Designing a nanobody against a tetracycline repressor-like domain

How does a binder cover exposed hydrophobic side chains while accommodating the charges beside them? That is the problem posed by a helical surface of the Tetracyclin repressor-like C-terminal domain-containing protein from Actinomycetes, where phenylalanine, valine and leucine lie among aspartates, glutamates and arginines.

Target sequence: MDGPSEAVRSAAERLFDTMTDIMSAGVEAGAYDARDVGRLTLALAATVQGISALVASRRITTPQGEALIDDAITLFLARSSTER

Starting nanobody: QVQLQESGGGLVQAGGSLRLSCAASGSILNLSISDWDRQAPGKQRELVATIINRDGIYYADSVKGRFTISRDNAKNTVYLQMNSLKPEDTAVYYCNAVVLLEDGLVGEYWGQGTQVTVSS

A model of the two together, with the target as the first chain:
């Protein structure tokens, strides 16, 4: 027996852990200033929540939403690995 | 609704120590990113220390080796142990957290600040 809130909590925790791991790696690599981590994490979270809303409103499917989340993470990783 | 409450500030002589606490209350699933910032009179707010998820601990150069950030996840509390205090450490210290809420949303929250005054 599952409840929607349990599945939602588990998925949210995994995504948040992924987001914070990305930010920590970016700071360690010198791509992000530690002072910016909170703001960058909020930006990524807003993107993920927007994609989740598209899935929840059935404008896209769950697999499409997962692919878009992967794309968003890839863009953040590309930014963190690029020197300017 | 999330609230951050700092405590542990005060007046201390140079060379002394203080331990700041930041207790988070409310409907929180995860408190993975927490910062201590400080702002001295007439100066810009600066990051002092941050703890990110499991492994990411970072310090400003001016406090490295003297300050230690830590977190007690069971209490949703972040600490700043401040040793070998100097007059230039005098500031209002603020805690900040980026928080995963029980509804799956993410928010950023600040405490009201606690004054630390280091006399020479």
């Amino acid at each position: 027996m599952d409840g929607p809130s349990e599945a939602v909590r588990s998925a949210a925790e995994r995504l948040f852990d992924t987001m914070t791991d990305i930010m920590s790696a970016g700071v360690e690599a010198g791509a992000y200033d530690a002072r910016d981590v909170g703001r960058l994490t909020l930006a990524l979270a807003a993107t993920v929540q927007g994609i989740s809303a598209l899935v929840a409103s059935r404008r896209i499917t769950t697999p499409q939403g997962e692919a878009l989340i992967d794309d968003a993470i890839t863009l953040f990783l590309a930014r963190s690995s690029t020197e300017r | 609704q999330v609230q951050l409450q700092e405590s542990g500030g005060g007046l201390v002589q140079a060379g002394g120590s203080l331990r700041l606490s930041c207790a988070a209350s409310g409907s929180i699933l995860n408190l993975s990113i927490s910062d201590w910032d400080r702002q001295a009179p007439g100066k810009q707010r600066e990051l002092v220390a941050t703890i990110i998820n499991r492994d990411g601990i970072y310090y400003a150069d001016s406090v490295k080796g003297r300050f230690t950030i830590s977190r007690d996840n069971a209490k949703n509390t972040v600490y700043l142990q401040m040793n070998s205090l100097k007059p230039e450490d005098t500031a209002v210290y603020y805690c900040n957290a980026v928080v995963l809420l029980e509804d799956g949303l993410v928010g950023e929250y600040w405490g009201q600040g606690t004054q630390v005054t280091v006399s020479s």

Every structure here is modelled, and every verdict on binding is predicted from the modelled interface rather than measured. Numbering is sequential along each chain, with no antibody scheme. Each design is built on the best so far, called the template.

1. What happens with V98L and G104V in the binder's CDR3 loop, where Val98 rests on target Phe16 and Gly38, and Gly104 grazes target Ala12 and Gln49? Predicted binding is about the same, and the template stays. Leu98 meets target Phe16, Thr41 and Leu42, while Val104 reaches target Pro4, Arg9 and Ala12 and makes a backbone hydrogen bond to Gln49. Losses elsewhere, including binder Glu108's contact with target Leu42, may cancel these gains.

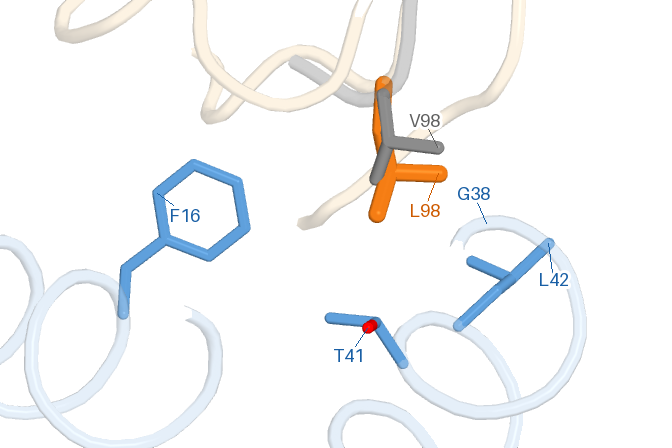
V98L beside target Phe16, Gly38, Thr41 and Leu42, with the old side chain gray, the new one orange and target residues blue. These views use one predicted model apiece and draw its polar contacts as dashes; the text follows the consensus of the predictions, so the two can differ.

2. Binder Tyr58, in CDR2, hydrogen-bonds to target Ser24 and lies against Val27. What if Y58E is paired with V98Y, at the position over target Phe16 and Gly38? Predicted affinity is lower. The model cannot place this binder reliably, so lost ring packing at 58 and crowding at 98 are only possibilities.

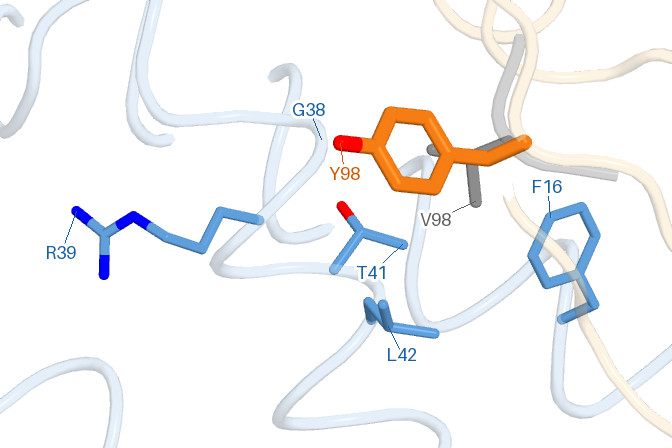
V98Y with target Phe16, Gly38 and Leu42.

3. How about I33Y with N53M? Ile33 in CDR1 sits against target Thr20, Val37 and Thr41, and Asn53 in CDR2 hydrogen-bonds to target Thr20, Asp21 and the Asp17 backbone. By the model, this design is less likely to bind. No trustworthy arrangement emerges to explain why, and neither swap can be singled out.

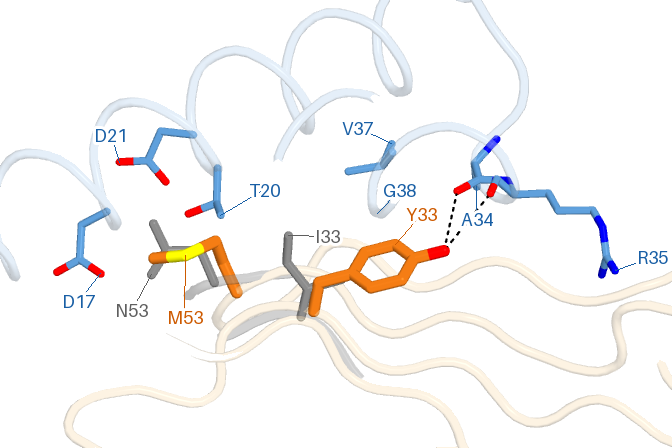
I33Y and N53M with target Asp17, Thr20, Asp21 and Val37.

4. Asn30 in CDR1 touches target Phe16 and hydrogen-bonds to Asp17, while Glu108 in CDR3 leans on target Leu42. What do N30K and E108Q do? Predicted binding is stronger, and both swaps enter the template. Lys30 still touches target Phe16 and forms a salt bridge with Asp17, and Gln108 stays on target Leu42. Pairing opposite charges may help, as may removing a charge beside a hydrophobic residue, but the effects are not separated.

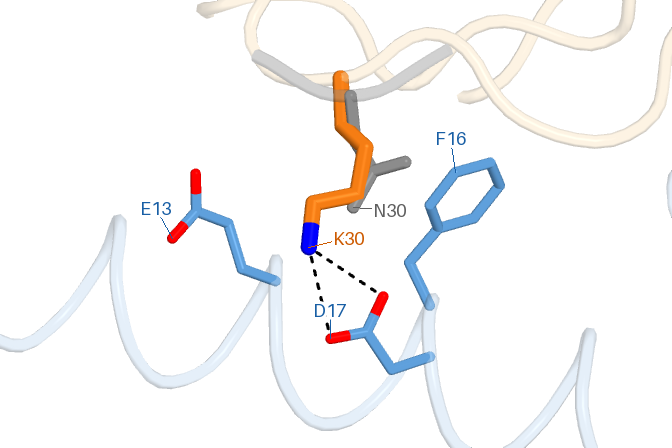
N30K with target Glu13, Phe16 and Asp17.

5. Leu100 in CDR3 lies across target Ala12, Glu13 and Phe16. How does the larger side chain of L100W fare? It lowers predicted affinity. Trp100 retains only target Phe16, and binder Val106 shifts from that ring to target Leu42. The rigid indole probably fits poorly where leucine nestles against the helix.

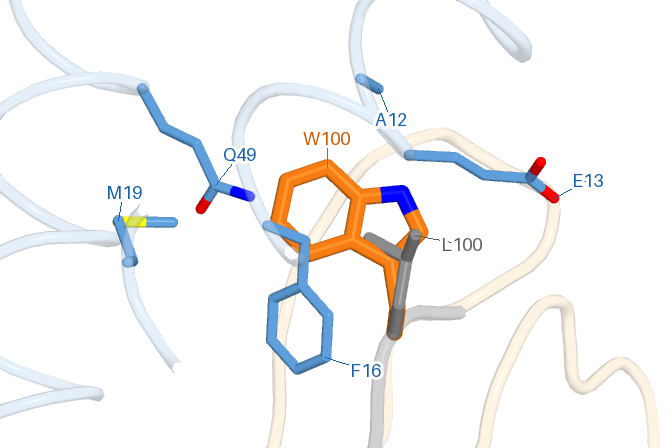
L100W with target Ala12, Glu13 and Phe16.

6. And L100I, which offers those same target residues an isomer of leucine? Predicted binding is weaker. Ile100 keeps target Glu13 and Phe16 but loses Ala12, while binder Lys30 leaves target Phe16 and binder Gln108 leaves target Leu42. Isoleucine branches nearer the backbone, so shape seems to matter here as well as hydrophobicity.

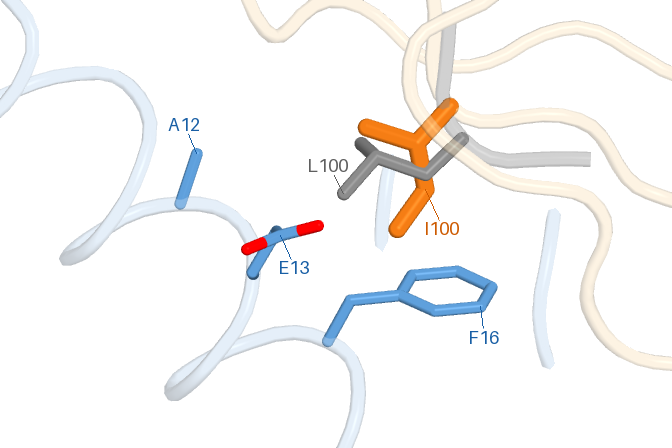
L100I with target Ala12, Glu13 and Phe16.

7. What follows from I52L and Q108I, given that Ile52 in CDR2 contacts target Thr20, Ser24, Val27 and Val37, and Gln108 contacts target Leu42? Predicted affinity hardly moves, so neither swap is kept. Leu52 now lies on target Ser24, Val27 and Glu28, and Ile108 on target Gly38. Binder Asn53 gains hydrogen bonds as binder Ile33 loses target Thr41, which suggests an even trade.

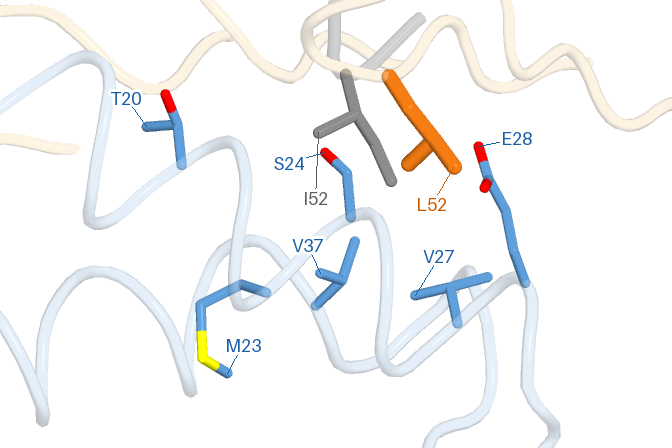
I52L with target Ser24, Val27, Glu28 and Val37.

8. In the current template, Tyr58 rests on target Val27 and Ala34, and Leu100 on target Ala12, Glu13 and Phe16. What does Y58E with L100I give? The design is far less likely to bind, by the model, which finds no dependable placement. Since L100I alone costs less, the glutamate probably adds harm by replacing a ring with a charge at a hydrophobic patch.

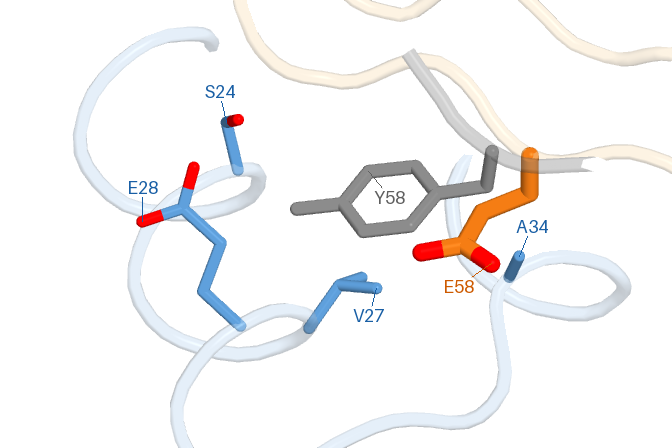
Y58E with target Val27, Glu28 and Ala34.

9. Leu29 in CDR1 touches target Arg9, and Tyr58 covers target Val27 and Ala34. What if both become phenylalanine, through L29F and Y58F? Predicted binding is essentially unchanged, and the template stands. Phe58 keeps the same partners, suggesting that the hydroxyl is dispensable. Phe29 adds target Glu13, which also forms a salt bridge with binder Lys30, without evident net benefit.

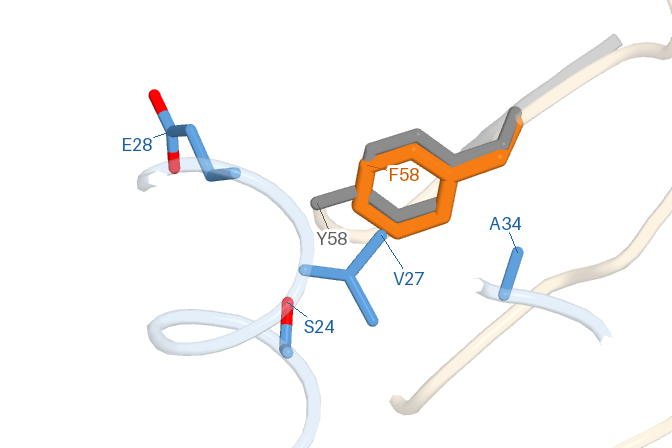
Y58F with target Val27, Glu28 and Ala34.

10. What of K30Y with T50M? Lys30 lies on target Phe16 and pairs with Asp17, while Thr50 in CDR2 only brushes target Ala34. Predicted affinity falls. Tyr30 contacts target Glu13 and Phe16 and hydrogen-bonds to Asp17 and the Glu13 backbone, and Met50 reaches target Val37. These contacts may not repay the lost salt bridge, though the methionine could also be responsible.

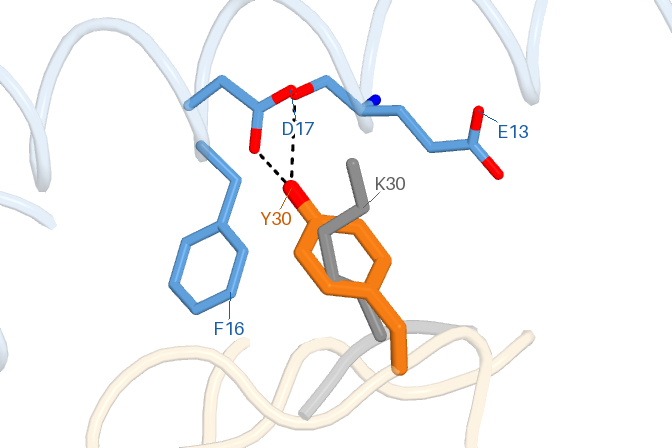
K30Y with target Glu13, Phe16 and Asp17.

11. Ser32 in CDR1 touches target Phe16, and binder Val98 touches both that ring and target Gly38. Where do S32A and V98S lead? They lead to weaker predicted binding. Ala32 holds its contact, but Ser98 scarcely reaches either partner, and binder Gln108 loses target Leu42. Reduced hydrophobic packing at 98 is a plausible cause, though it is not isolated.

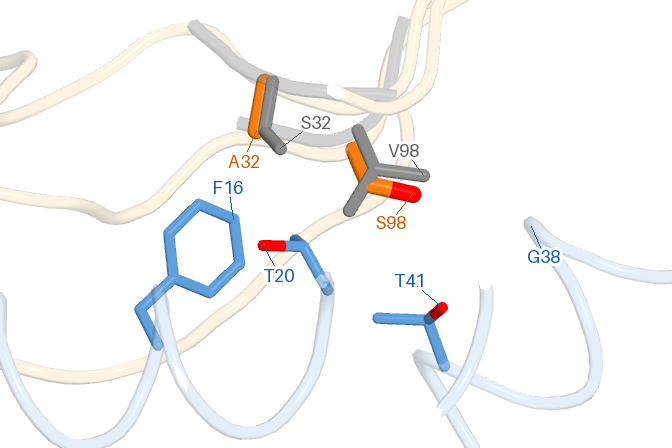
V98S and S32A with target Phe16, Thr20 and Gly38.

12. Leu105 in CDR3 lies against target Gln49. Does L105T change anything? Predicted affinity stays level, and the swap is not carried forward. The smaller, more polar Thr105 also touches target Gln49, so this position appears not to need a large hydrophobic group.

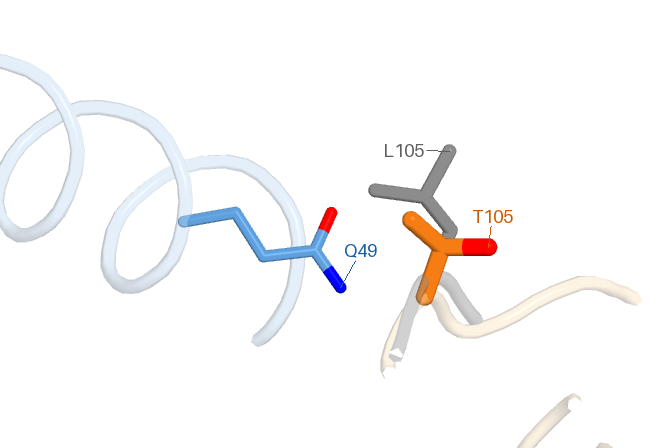
L105T with target Gln49.

13. How does Y58D with L100I fare, replacing the ring on target Val27 and Ala34 and the leucine on target Ala12, Glu13 and Phe16? Predicted binding is far weaker, and the binder's position is uncertain. The loss again exceeds that of L100I alone. Like glutamate, aspartate probably suits the hydrophobic patch poorly, and nearby target Glu28 may repel it.

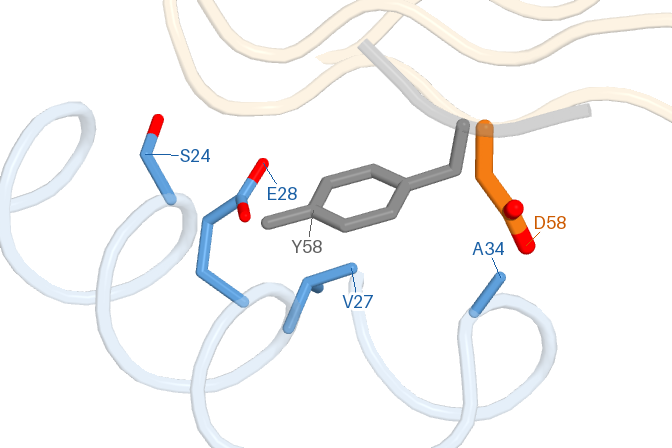
Y58D with target Val27, Glu28 and Ala34.

14. Ile33 meets target Thr20, Val37 and Thr41, while Leu100 spans target Ala12, Glu13 and Phe16. What comes of I33L and L100Y? The model makes this design much less likely to bind and offers no reliable structure to inspect. Altered branching at 33 and added bulk at 100 could each contribute.

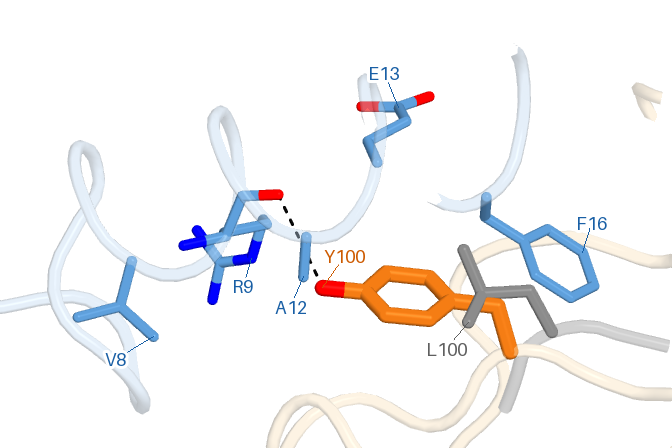
L100Y with target Arg9, Ala12, Glu13 and Phe16.

15. What if L100Y, at that same site, comes with S32D, replacing the serine on target Phe16? Predicted affinity is lower than the template's. Tyr100 preserves the leucine's partners, while Asp32 touches target Phe16 and Thr20 but sits close to Asp17. Repulsion between the two aspartates is a reasonable inference, although the tyrosine may share the blame.

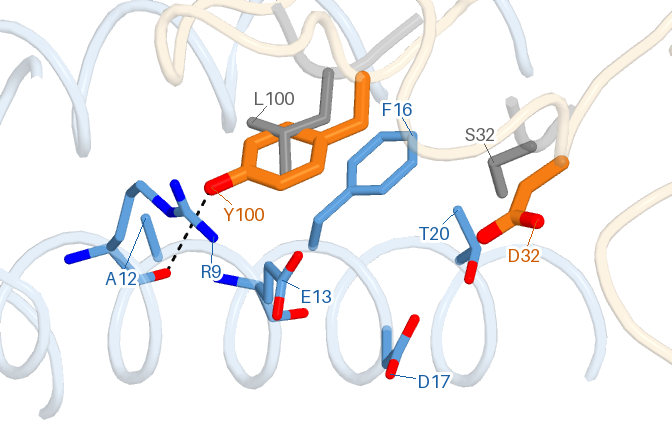
L100Y and S32D with target Glu13, Phe16, Asp17 and Thr20.

16. In CDR3, Glu102 skims target Arg9 and Gln108 rests on target Leu42. What is the effect of E102K with Q108Y? Predicted binding weakens. Tyr108 stays on target Leu42, and Lys102 just grazes target Pro4. Binder Lys30 gains a salt bridge to target Glu13, but binder Leu29 and Asn53 lose target Arg9 and Asp21, respectively. A positive charge near that arginine may be unfavorable.

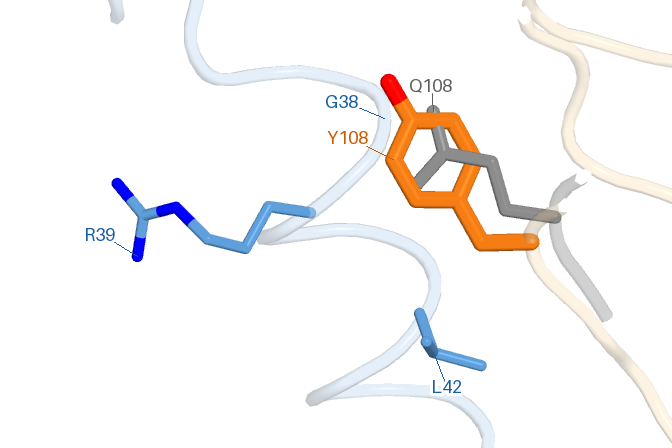
Q108Y with target Gly38, Arg39 and Leu42.

17. What happens when S32G alone removes the serine side chain that touches target Phe16? Predicted affinity is higher, and this design becomes the template. Gly32 hardly touches the ring, so no new contact explains the gain. Glycine may relieve crowding or permit a more favorable backbone shape in CDR1.

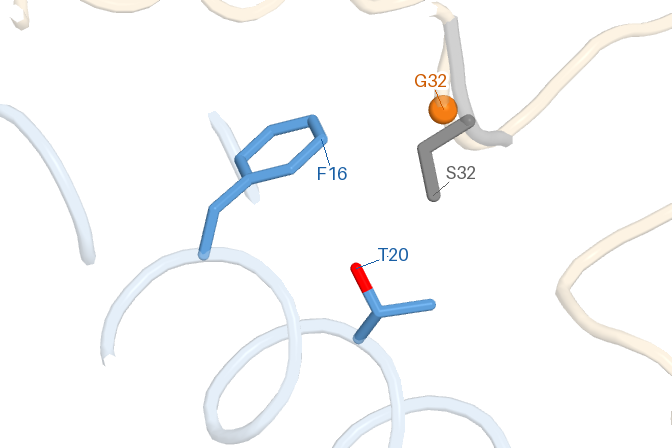
S32G with target Phe16 and Thr20.

18. Binder Asn53 now hydrogen-bonds to target Asp21, and binder Leu105 lies on target Gln49. How do N53G and L105G fare? By the model, the design is more likely to bind, and both swaps join the template. Gly53 only brushes target Thr20, Gly105 has no consistent partner, and binder Val98 and Leu100 lose target Phe16 and Ala12, respectively. The contacts do not account for the improvement; perhaps one or both loops settle with less strain.

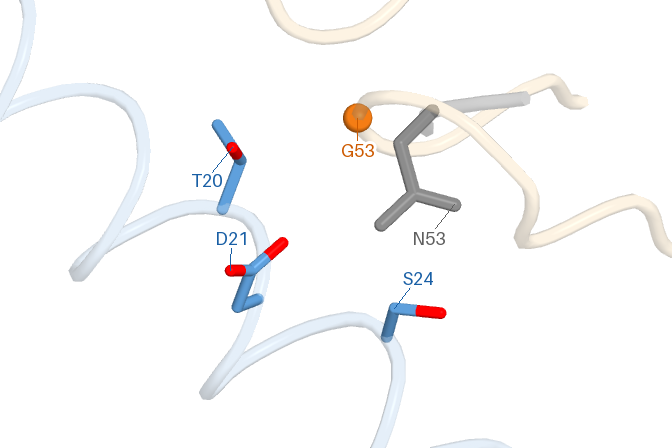
N53G with target Thr20, Asp21 and Ser24.

19. Gly56 in CDR2 is just within reach of target Ser24. What does G56S bring? Predicted binding is much the same, and the template is retained. Ser56 hydrogen-bonds to target Ser24, but that bond may merely replace those the two hydroxyls would make with water.

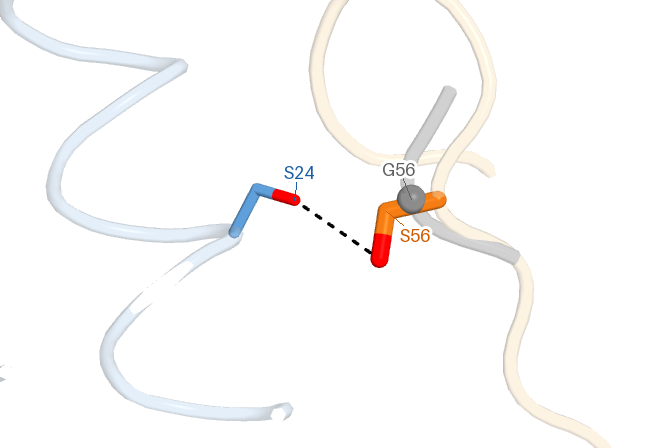
G56S with target Ser24.

The best design overall is design 18, which carries N30K, S32G, N53G, L105G and E108Q. Its predicted binding is far stronger than the starting nanobody's, with moderate confidence in the modelled interface.

Final sequence: QVQLQESGGGLVQAGGSLRLSCAASGSILKLGISDWDRQAPGKQRELVATIIGRDGIYYADSVKGRFTISRDNAKNTVYLQMNSLKPEDTAVYYCNAVVLLEDGGVGQYWGQGTQVTVSS

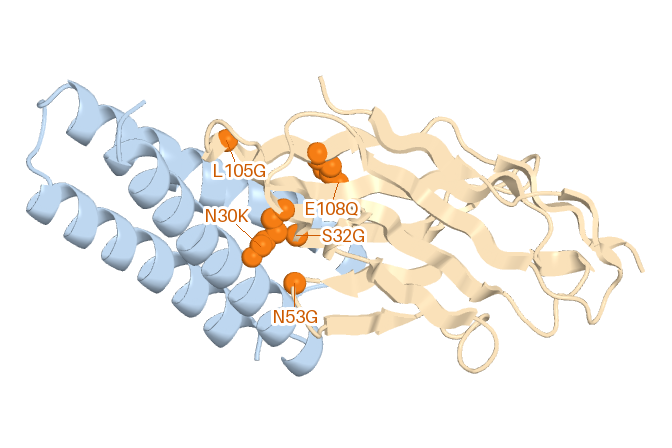
The whole final complex, with the target pale blue, the binder pale orange and side chains that differ from the start as orange spheres.

What, then, does this target want? The predictions favor closely fitting side chains around target Phe16: leucine at binder position 100, the unchanged Val106, and a lysine at 30 that also pairs with target Asp17. Binder Ile33, Ile52 and Val98 supply medium-sized hydrophobic groups around target Val37 and Thr41, while an aromatic ring at 58 covers target Val27. At the edges, binder Leu29 meets target Arg9, framework Leu47 meets target Ala34 and Arg35, and neutral Gln108 meets target Leu42.

The predictions also favor glycine at binder position 32, and at 53 and 105 taken together. They disfavor tryptophan or isoleucine at 100 and acids at 58. On the less certain evidence of paired swaps, they discourage replacing Ile33 and placing tyrosine at 30 or 100, aspartate at 32, serine or tyrosine at 98, or lysine at 102. Added contacts alone do not reliably raise predicted affinity here; shape, charge and room for the loops appear to matter more.